User: Which surface of the target does this nanobody cover? The target is a DUF1330 domain-containing protein from Pseudomonadota.

Target sequence: MSPPRCYMIIIARLGDRQRFLDGYARAVPPLVEKFGGRYVIRGSGGRFLEGGWCDNPSALVSEWPSKAAALAFWNSPEYAEAKKLREGAGDFQVLLIEAA

Starting nanobody: EVQLLESGGGEVQPGGSLRLSCAASGFTLRYEDMSWYRQAPGKQREWVSIILFNGNIKYAESVKGRFTISRDNAKNTLYLQMSSLRAEDTAVYYCARSFFLFGDKYSEENVDYWGQGTLVTVKP

Predicted starting complex, target first:
């Protein structure tokens, strides 16, 4: 029986769009693929219908074959370096959640 | 250094076909949202087509059924196959790297790098 799929959900208020695009957004997709994940949502200009944290949030959602795969990516030295590229580019909340 | 280099433009008779290419360097094309725009003489640049990072494809209504966007990830190259060309397709065609939301507008505001353009002329 396979482990449940896992989703890493990033909600962001981007302050420096070009810096985010040139840095983090370019560096991370190969790492996601390397660790077995794939993006399912990648977008700007979202809208909270209730309880909004910010105006026009962006969302990045990746799907993973398991929680273990997602955490292997998250805890990797490669991601630690890539994560630095989003410092100062915005505010981020990151949620990891297993599907049923 | 990010670069987008278009080629394949030229003169063609109405009803003809052309294939435009856009060689990308300085980034890996397969991870990006990539688009084609065009600018006819005296008009604003308009969106033509996009291929999203996940492979989903959209076309402007004016080109649906006549144009096909594609990419070759091994060559890091974006293509636009144009057929059934009309005089109103005469324009400079631009390759562009974009960042789009699901449901986002396909406007120039979402483009972060432009190519130099390649001219397509459909003879009257």
């Amino acid at each position: 029986m396979s482990p449940p799929r896992c989703y890493m959900i990033i909600i962001a208020r981007l302050g420096d769009r070009q810096r985010f695009l040139d840095g983090y957004a370019r560096a991370v997709p190969p790492l996601v693929e390397k660790f077995g994940g794939r993006y399912v949502i990648r977008g700007s200009g979202g809208r909270f219908l209730e309880g909004g944290w910010c105006d026009n949030p962006s969302a990045l959602v990746s799907e993973w074959p398991s929680k273990a795969a997602a955490l292997a990516f998250w805890n990797s030295p490669e991601y630690a370096e890539a994560k630095k590229l989003r410092e100062g580019a915005g505010d981020f909340q990151v949620l990891l959640i297993e599907a049923a | 250094e990010v670069q987008l280099l278009e080629s394949g433009g030229g003169e063609v008779q109405p009803g003809g076909s052309l294939r435009l290419s856009c060689a990308a360097s300085g980034f890996t094309l397969r991870y990006e949202d990539m688009s084609w725009y065009r600018q006819a003489p005296g008009k604003q640049r308009e969106w033509v087509s996009i291929i999203l990072f996940n492979g989903n494809i959209k076309y402007a209504e004016s080109v649906k059924g006549r144009f096909t966007i594609s990419r070759d990830n091994a060559k890091n190259t974006l293509y636009l196959q144009m057929s059934s060309l009309r005089a109103e397709d005469t324009a400079v065609y631009y390759c562009a790297r974009s960042f789009f939301l699901f449901g986002d507008k396909y406007s120039e505001e979402n483009v972060d790098y432009w190519g130099q353009g390649t001219l397509v002329t459909v003879k009257p």

Advisor: It covers a helical stretch, from target Arg17 to Glu33, and the neighbouring strands and loop around Tyr39, Arg42 and Ser44. Numbering runs sequentially along each chain, without an antibody scheme. All structures and outcomes here are computed, not measured, and real binding may differ.

User: What affinity change is expected from editing binder phenylalanine 53 to asparagine, glutamate 109 to arginine and tyrosine 113 to tryptophan?

Advisor: A large predicted decrease. In the parent sequence, the best design so far, Phe53 rests against target Tyr39 and Arg42, while Glu109 and Tyr113 hydrogen-bond to target Arg17 and Asp22 respectively. The candidate has no reliable pose, so the cause is unclear.

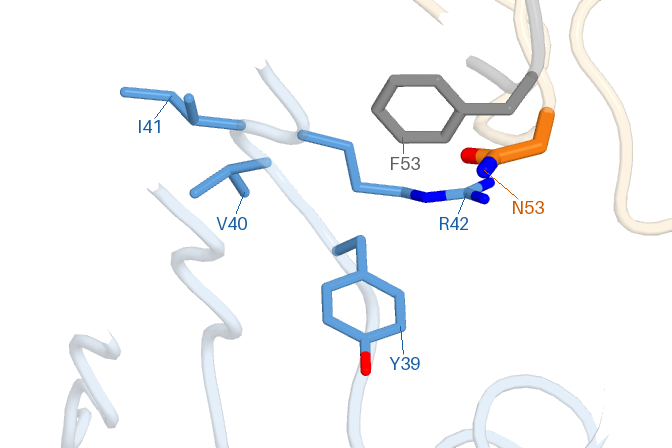
Binder phenylalanine 53 to asparagine near target Tyr39 and Arg42, with the old side chain gray, the new one orange and target residues blue. The close-ups each come from a single predicted structure, whose polar contacts are dashed; the discussion ignores those that don't recur across predictions.

User: Does changing tyrosine 31 to isoleucine, aspartate 33 to arginine and leucine 101 to valine enhance binding?

Advisor: No, predicted binding falls sharply, and the placement becomes uncertain. Binder Asp33 normally pairs with target Arg42, so arginine there plausibly brings repulsion. Binder Tyr31's contact with target Pro29 and Pro30, and Leu101's with target Gly43 to Gly45, may also suffer.

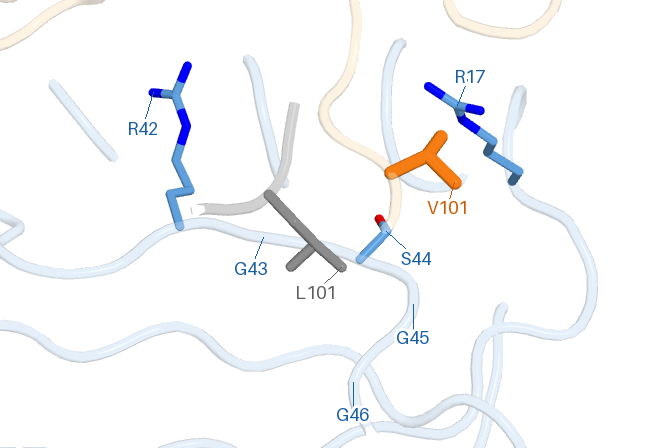
Leucine 101 to valine, overlaid on the parent pose near target Gly43, Ser44 and Gly45.

User: Briefly, what is the expected effect of tyrosine 31 to methionine with phenylalanine 53 to valine?

Advisor: It is expected to diminish binding greatly. No dependable pose emerges. Both aromatic rings are gone, suggesting that hydrophobicity alone is not enough for the patch around target Pro29, Pro30 and Tyr39.

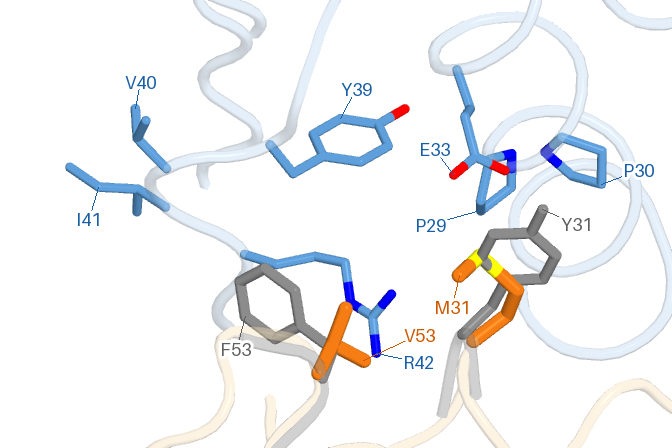
Tyrosine 31 to methionine and phenylalanine 53 to valine, overlaid on the parent pose near target Pro29, Glu33 and Tyr39.

User: Say we change glutamate 32 to alanine, phenylalanine 99 to glutamate and tyrosine 113 to histidine. Gain, loss or no real change?

Advisor: No real change is predicted, so the parent sequence stays. Binder position 99 trades packing around target Leu21 for a salt bridge to target Arg17, position 113 loses its hydrogen bond, and position 32 remains peripheral. The binder shifts, bringing its Phe100 against target Ala25, Pro29 and Arg42, which may offset the losses.

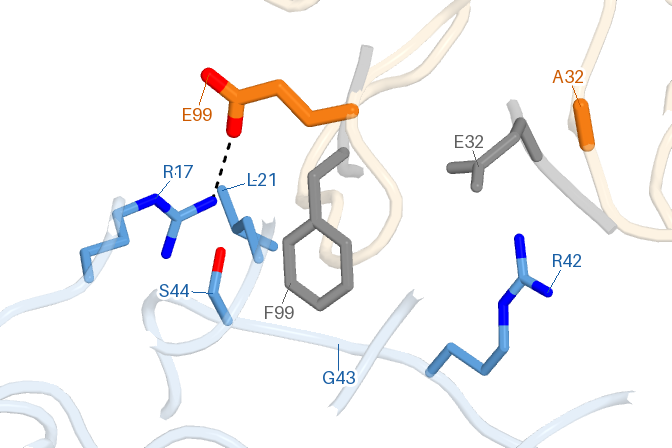
Phenylalanine 99 to glutamate and glutamate 32 to alanine, with target Arg17, Leu21 and Arg42.

User: Evaluate tyrosine 31 to isoleucine, phenylalanine 53 to isoleucine and aspartate 104 to threonine.

Advisor: Predicted affinity drops steeply, with no trustworthy pose. Binder Asp104 has no lasting target contact to lose, so removing the two rings is the likelier cause.

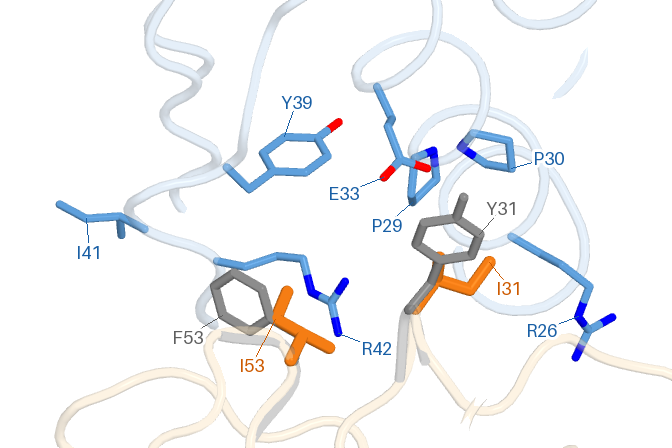
Tyrosine 31 and phenylalanine 53 to isoleucine, overlaid on the parent pose near target Pro29, Tyr39 and Arg42.

User: What affinity change is expected for phenylalanine 53 to arginine, leucine 101 to isoleucine and tyrosine 113 to tryptophan?

Advisor: A large computed decrease. The candidate cannot be placed confidently. Replacing the ring beside target Arg42 with a positive charge may cause repulsion, though the other edits also alter contacting residues.

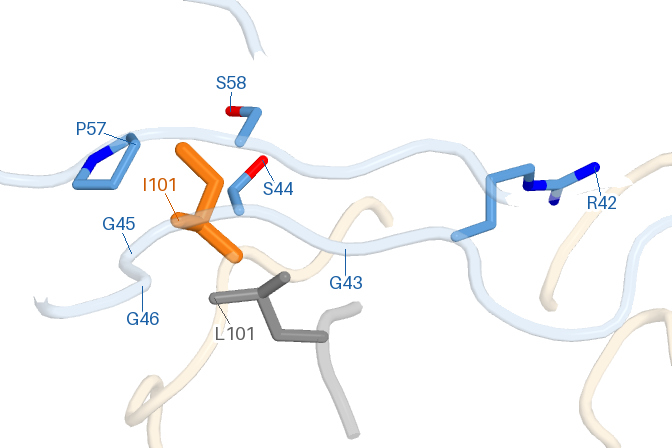
Leucine 101 to isoleucine, overlaid on the parent pose near target Gly43, Ser44 and Gly45.

User: Does leucine 101 to phenylalanine with glutamate 109 to tryptophan enhance binding?

Advisor: No, modelled binding is much weaker. Bulkier side chains might crowd the target at Gly43 to Gly45 or at Arg17, but without a credible pose that is conjecture.

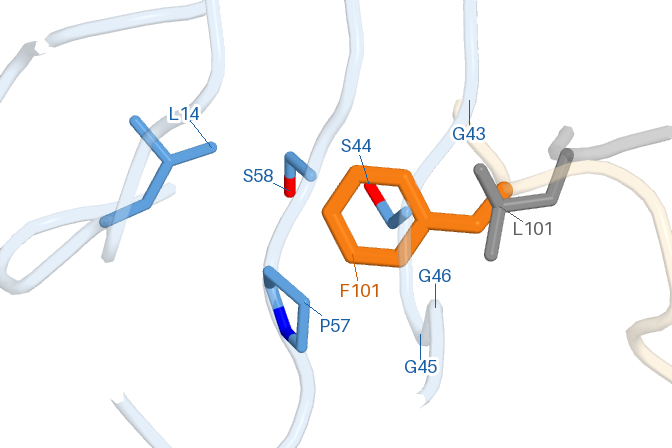
Leucine 101 to phenylalanine, overlaid on the parent pose near target Leu14, Gly43 and Ser44.

User: In short, what should glutamate 32 to aspartate with tyrosine 113 to lysine do?

Advisor: It is expected to enhance binding greatly, and both edits enter the parent sequence. Binder Glu32 only grazes target Arg42, whereas Asp32 forms a salt bridge with target Arg26. Binder Lys113 gives up the hydrogen bond to target Asp22. The pose also moves, seating binder Phe100 against target Leu14 and Phe20, and neither edit can be credited alone.

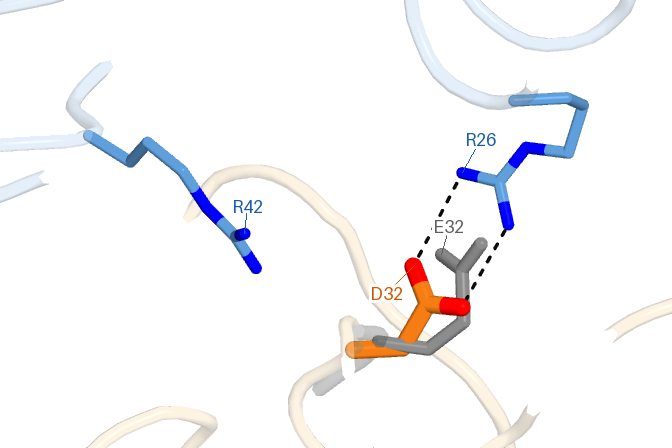
Glutamate 32 to aspartate, with target Arg26 and Arg42.

User: Suppose we change phenylalanine 99 to aspartate, phenylalanine 100 to tryptophan and phenylalanine 102 to glycine. Gain, loss or neither?

Advisor: A predicted gain, and all three edits carry forward. Binder Asp99 pairs with target Arg17. As the pose shifts, binder Trp100 takes over much of Phe99's site, lying against target Phe20, Ala25, Pro29, Tyr39, Arg42 and Leu60. Binder Gly102 makes little contact, while Leu101 settles onto target Phe20 and Gly43. The broad indole probably suits this largely nonpolar patch between helix and strands.

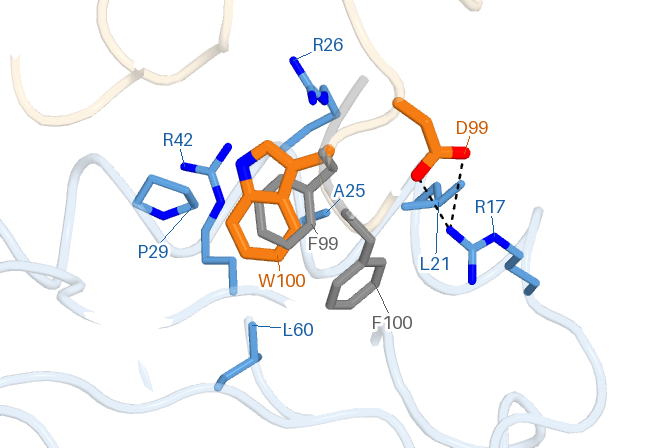
Phenylalanine 100 to tryptophan and phenylalanine 99 to aspartate, with target Arg17, Ala25, Pro29 and Leu60.

User: Evaluate aspartate 32 to glutamine with tryptophan 100 to glutamate.

Advisor: Computed affinity decreases greatly, and no reliable pose remains. Glutamine cannot keep the salt bridge to target Arg26, and glutamate would put a charge where the indole packs. Either could be costly.

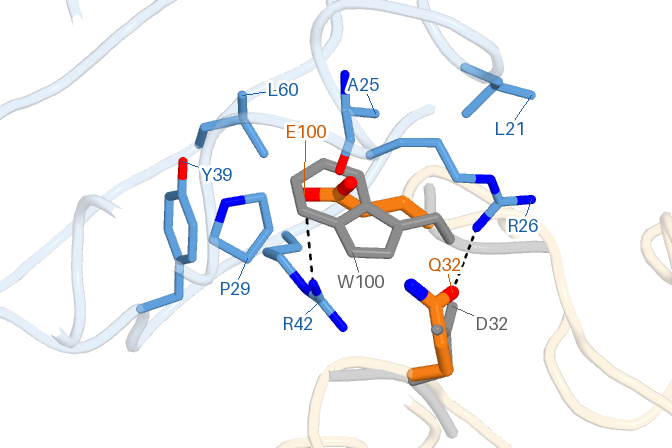
Tryptophan 100 to glutamate and aspartate 32 to glutamine, with target Arg26, Tyr39 and Leu60.

User: What affinity change is expected for arginine 97 to tyrosine with tryptophan 100 to leucine?

Advisor: A large predicted decrease, with the placement unresolved. Removing binder Arg97 should ease repulsion from target Arg26, so leucine may be too small to replace the indole, though the tyrosine could also fit poorly.

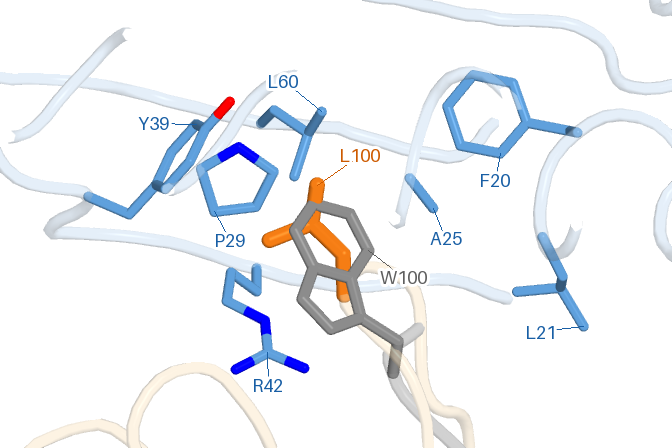
Tryptophan 100 to leucine, with target Phe20, Tyr39 and Leu60.

User: Does changing arginine 30 to asparagine, tyrosine 31 to tryptophan and phenylalanine 53 to methionine enhance binding?

Advisor: No, it reduces predicted binding. Binder Trp31 and Met53 preserve the packing, but the salt bridge from position 30 to target Glu33 disappears, as do the hydrogen bonds from position 31 to target Glu33 and Arg42. These polar losses are the likely cost.

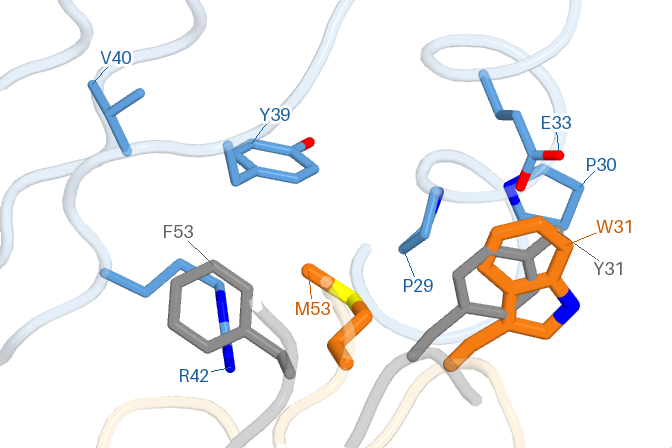
Tyrosine 31 to tryptophan and phenylalanine 53 to methionine, with target Pro29, Glu33 and Tyr39.

User: Briefly, what is expected from aspartate 33 to leucine, phenylalanine 53 to isoleucine and aspartate 99 to arginine?

Advisor: Binding is expected to diminish greatly. The candidate finds no convincing pose, perhaps because it loses a ring and the acidic partners of target Arg42 and Arg17, while adding a positive charge near the latter.

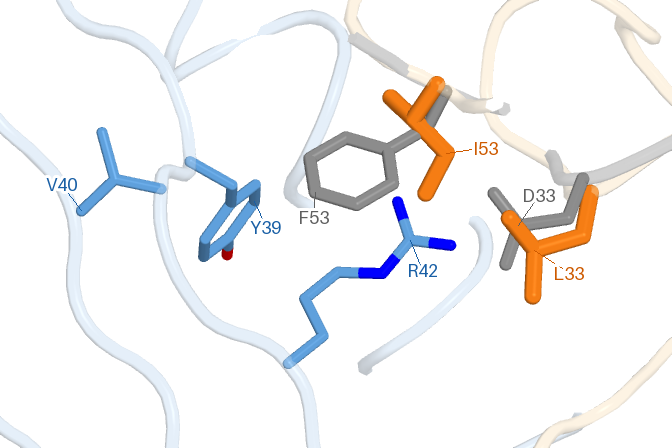
Phenylalanine 53 to isoleucine and aspartate 33 to leucine, overlaid on the parent pose near target Tyr39 and Arg42.

User: Say we change arginine 30 to lysine, aspartate 99 to tyrosine and tryptophan 100 to phenylalanine. Gain, loss or no real change?

Advisor: No real change in predicted binding, and the parent sequence stands. Binder Lys30 keeps the bridge to target Glu33. In a shifted pose, binder Tyr99 fills much of the tryptophan's site and Phe100 reaches target Leu14 and Ser58. That packing may compensate for the lost salt bridges to target Arg17 and Arg42.

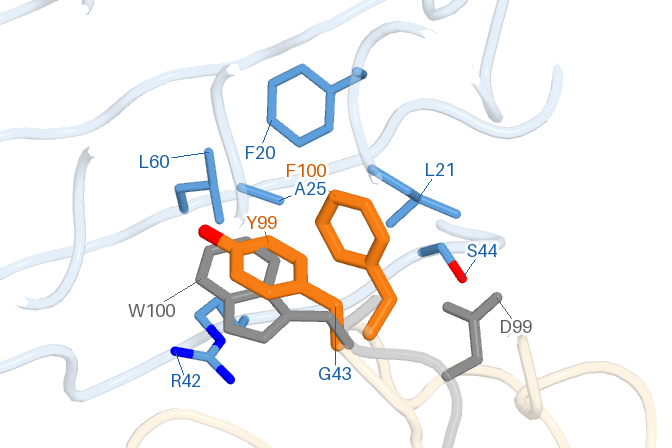
Tryptophan 100 to phenylalanine and aspartate 99 to tyrosine, with target Phe20, Leu21 and Leu60.

User: Evaluate aspartate 32 to glutamate with lysine 105 to aspartate.

Advisor: Modelled affinity decreases sharply. The charge contacts do not explain it: binder Glu32 still pairs with target Arg26, and position 105 no longer holds a positive charge near target Arg42. However, binder Trp100 loses contact with target Ala25, Pro29 and Tyr39, so one or both edits may unseat it.

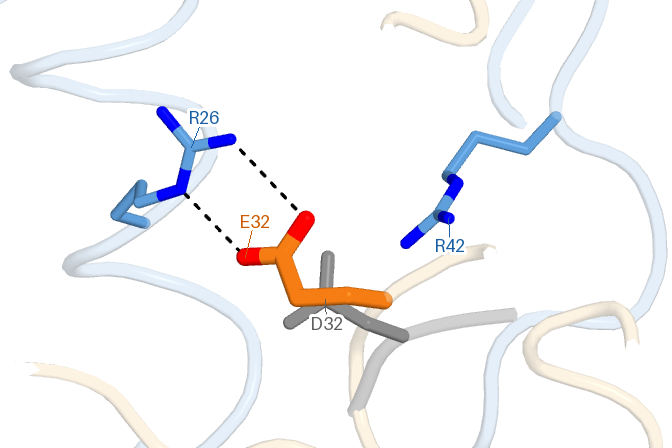
Aspartate 32 to glutamate, with target Arg26 and Arg42.

User: What affinity change is expected for tyrosine 31 to histidine, aspartate 32 to lysine and glycine 103 to histidine?

Advisor: A large predicted decrease. Binder His31 keeps the backbone hydrogen bond with target Arg42 but leaves the helix, Lys32 cannot pair with target Arg26, and binder Asp33 loses its salt bridge. New packing of binder His103 against target Ser44 apparently cannot make up for this.

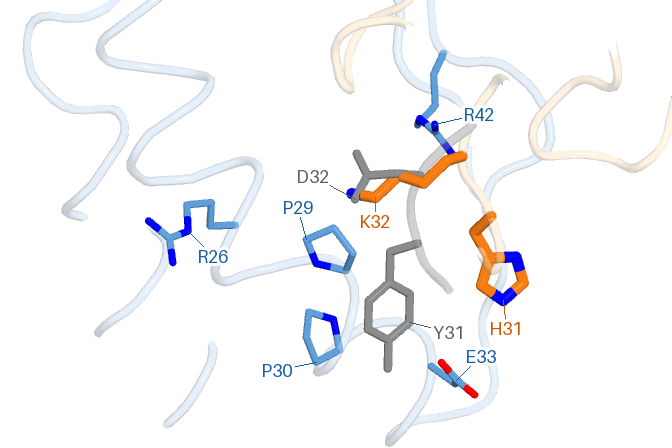
Tyrosine 31 to histidine and aspartate 32 to lysine, with target Arg26, Pro29 and Glu33.

User: Which design comes out best, and what does this target want from a binder?

Advisor: The best carries glutamate 32 to aspartate, phenylalanine 99 to aspartate, phenylalanine 100 to tryptophan, phenylalanine 102 to glycine and tyrosine 113 to lysine. It is predicted to bind far better than the start, with moderate confidence in its interface.

Final sequence: EVQLLESGGGEVQPGGSLRLSCAASGFTLRYDDMSWYRQAPGKQREWVSIILFNGNIKYAESVKGRFTISRDNAKNTLYLQMSSLRAEDTAVYYCARSDWLGGDKYSEENVDKWGQGTLVTVKP

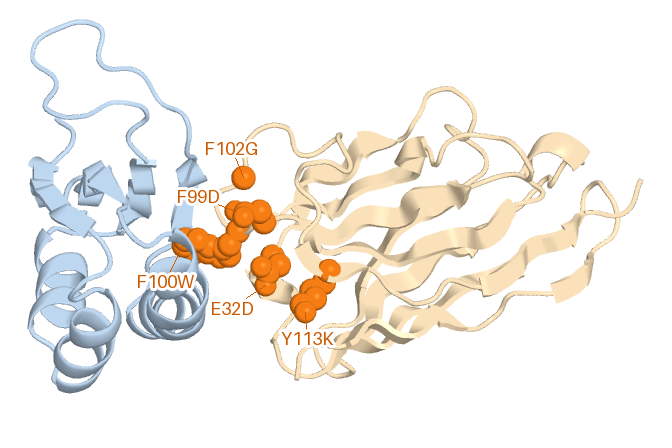
The whole final complex, with the target pale blue, the binder pale orange and side chains that differ from the start as orange spheres.

The predictions favor an aromatic ring between the target's helix and strands, around its Ala25 and Leu60. Binder Trp100 supplies it while Asp99 pairs with target Arg17, although a candidate with Tyr99 and Phe100 does about as well. They also favor aspartates at binder positions 32 and 33, facing target Arg26 and Arg42, and a positive residue at 30 plus tyrosine at 31 to engage target Glu33. Binder Phe53 and Leu101 complete the packing, against target Tyr39 and Phe20 respectively.

They disfavor small or charged replacements for binder Trp100, losing both rings at 31 and 53, and turning the acids that face target arginines into positive residues. Every candidate combines edits, so each of these single-position preferences remains an inference.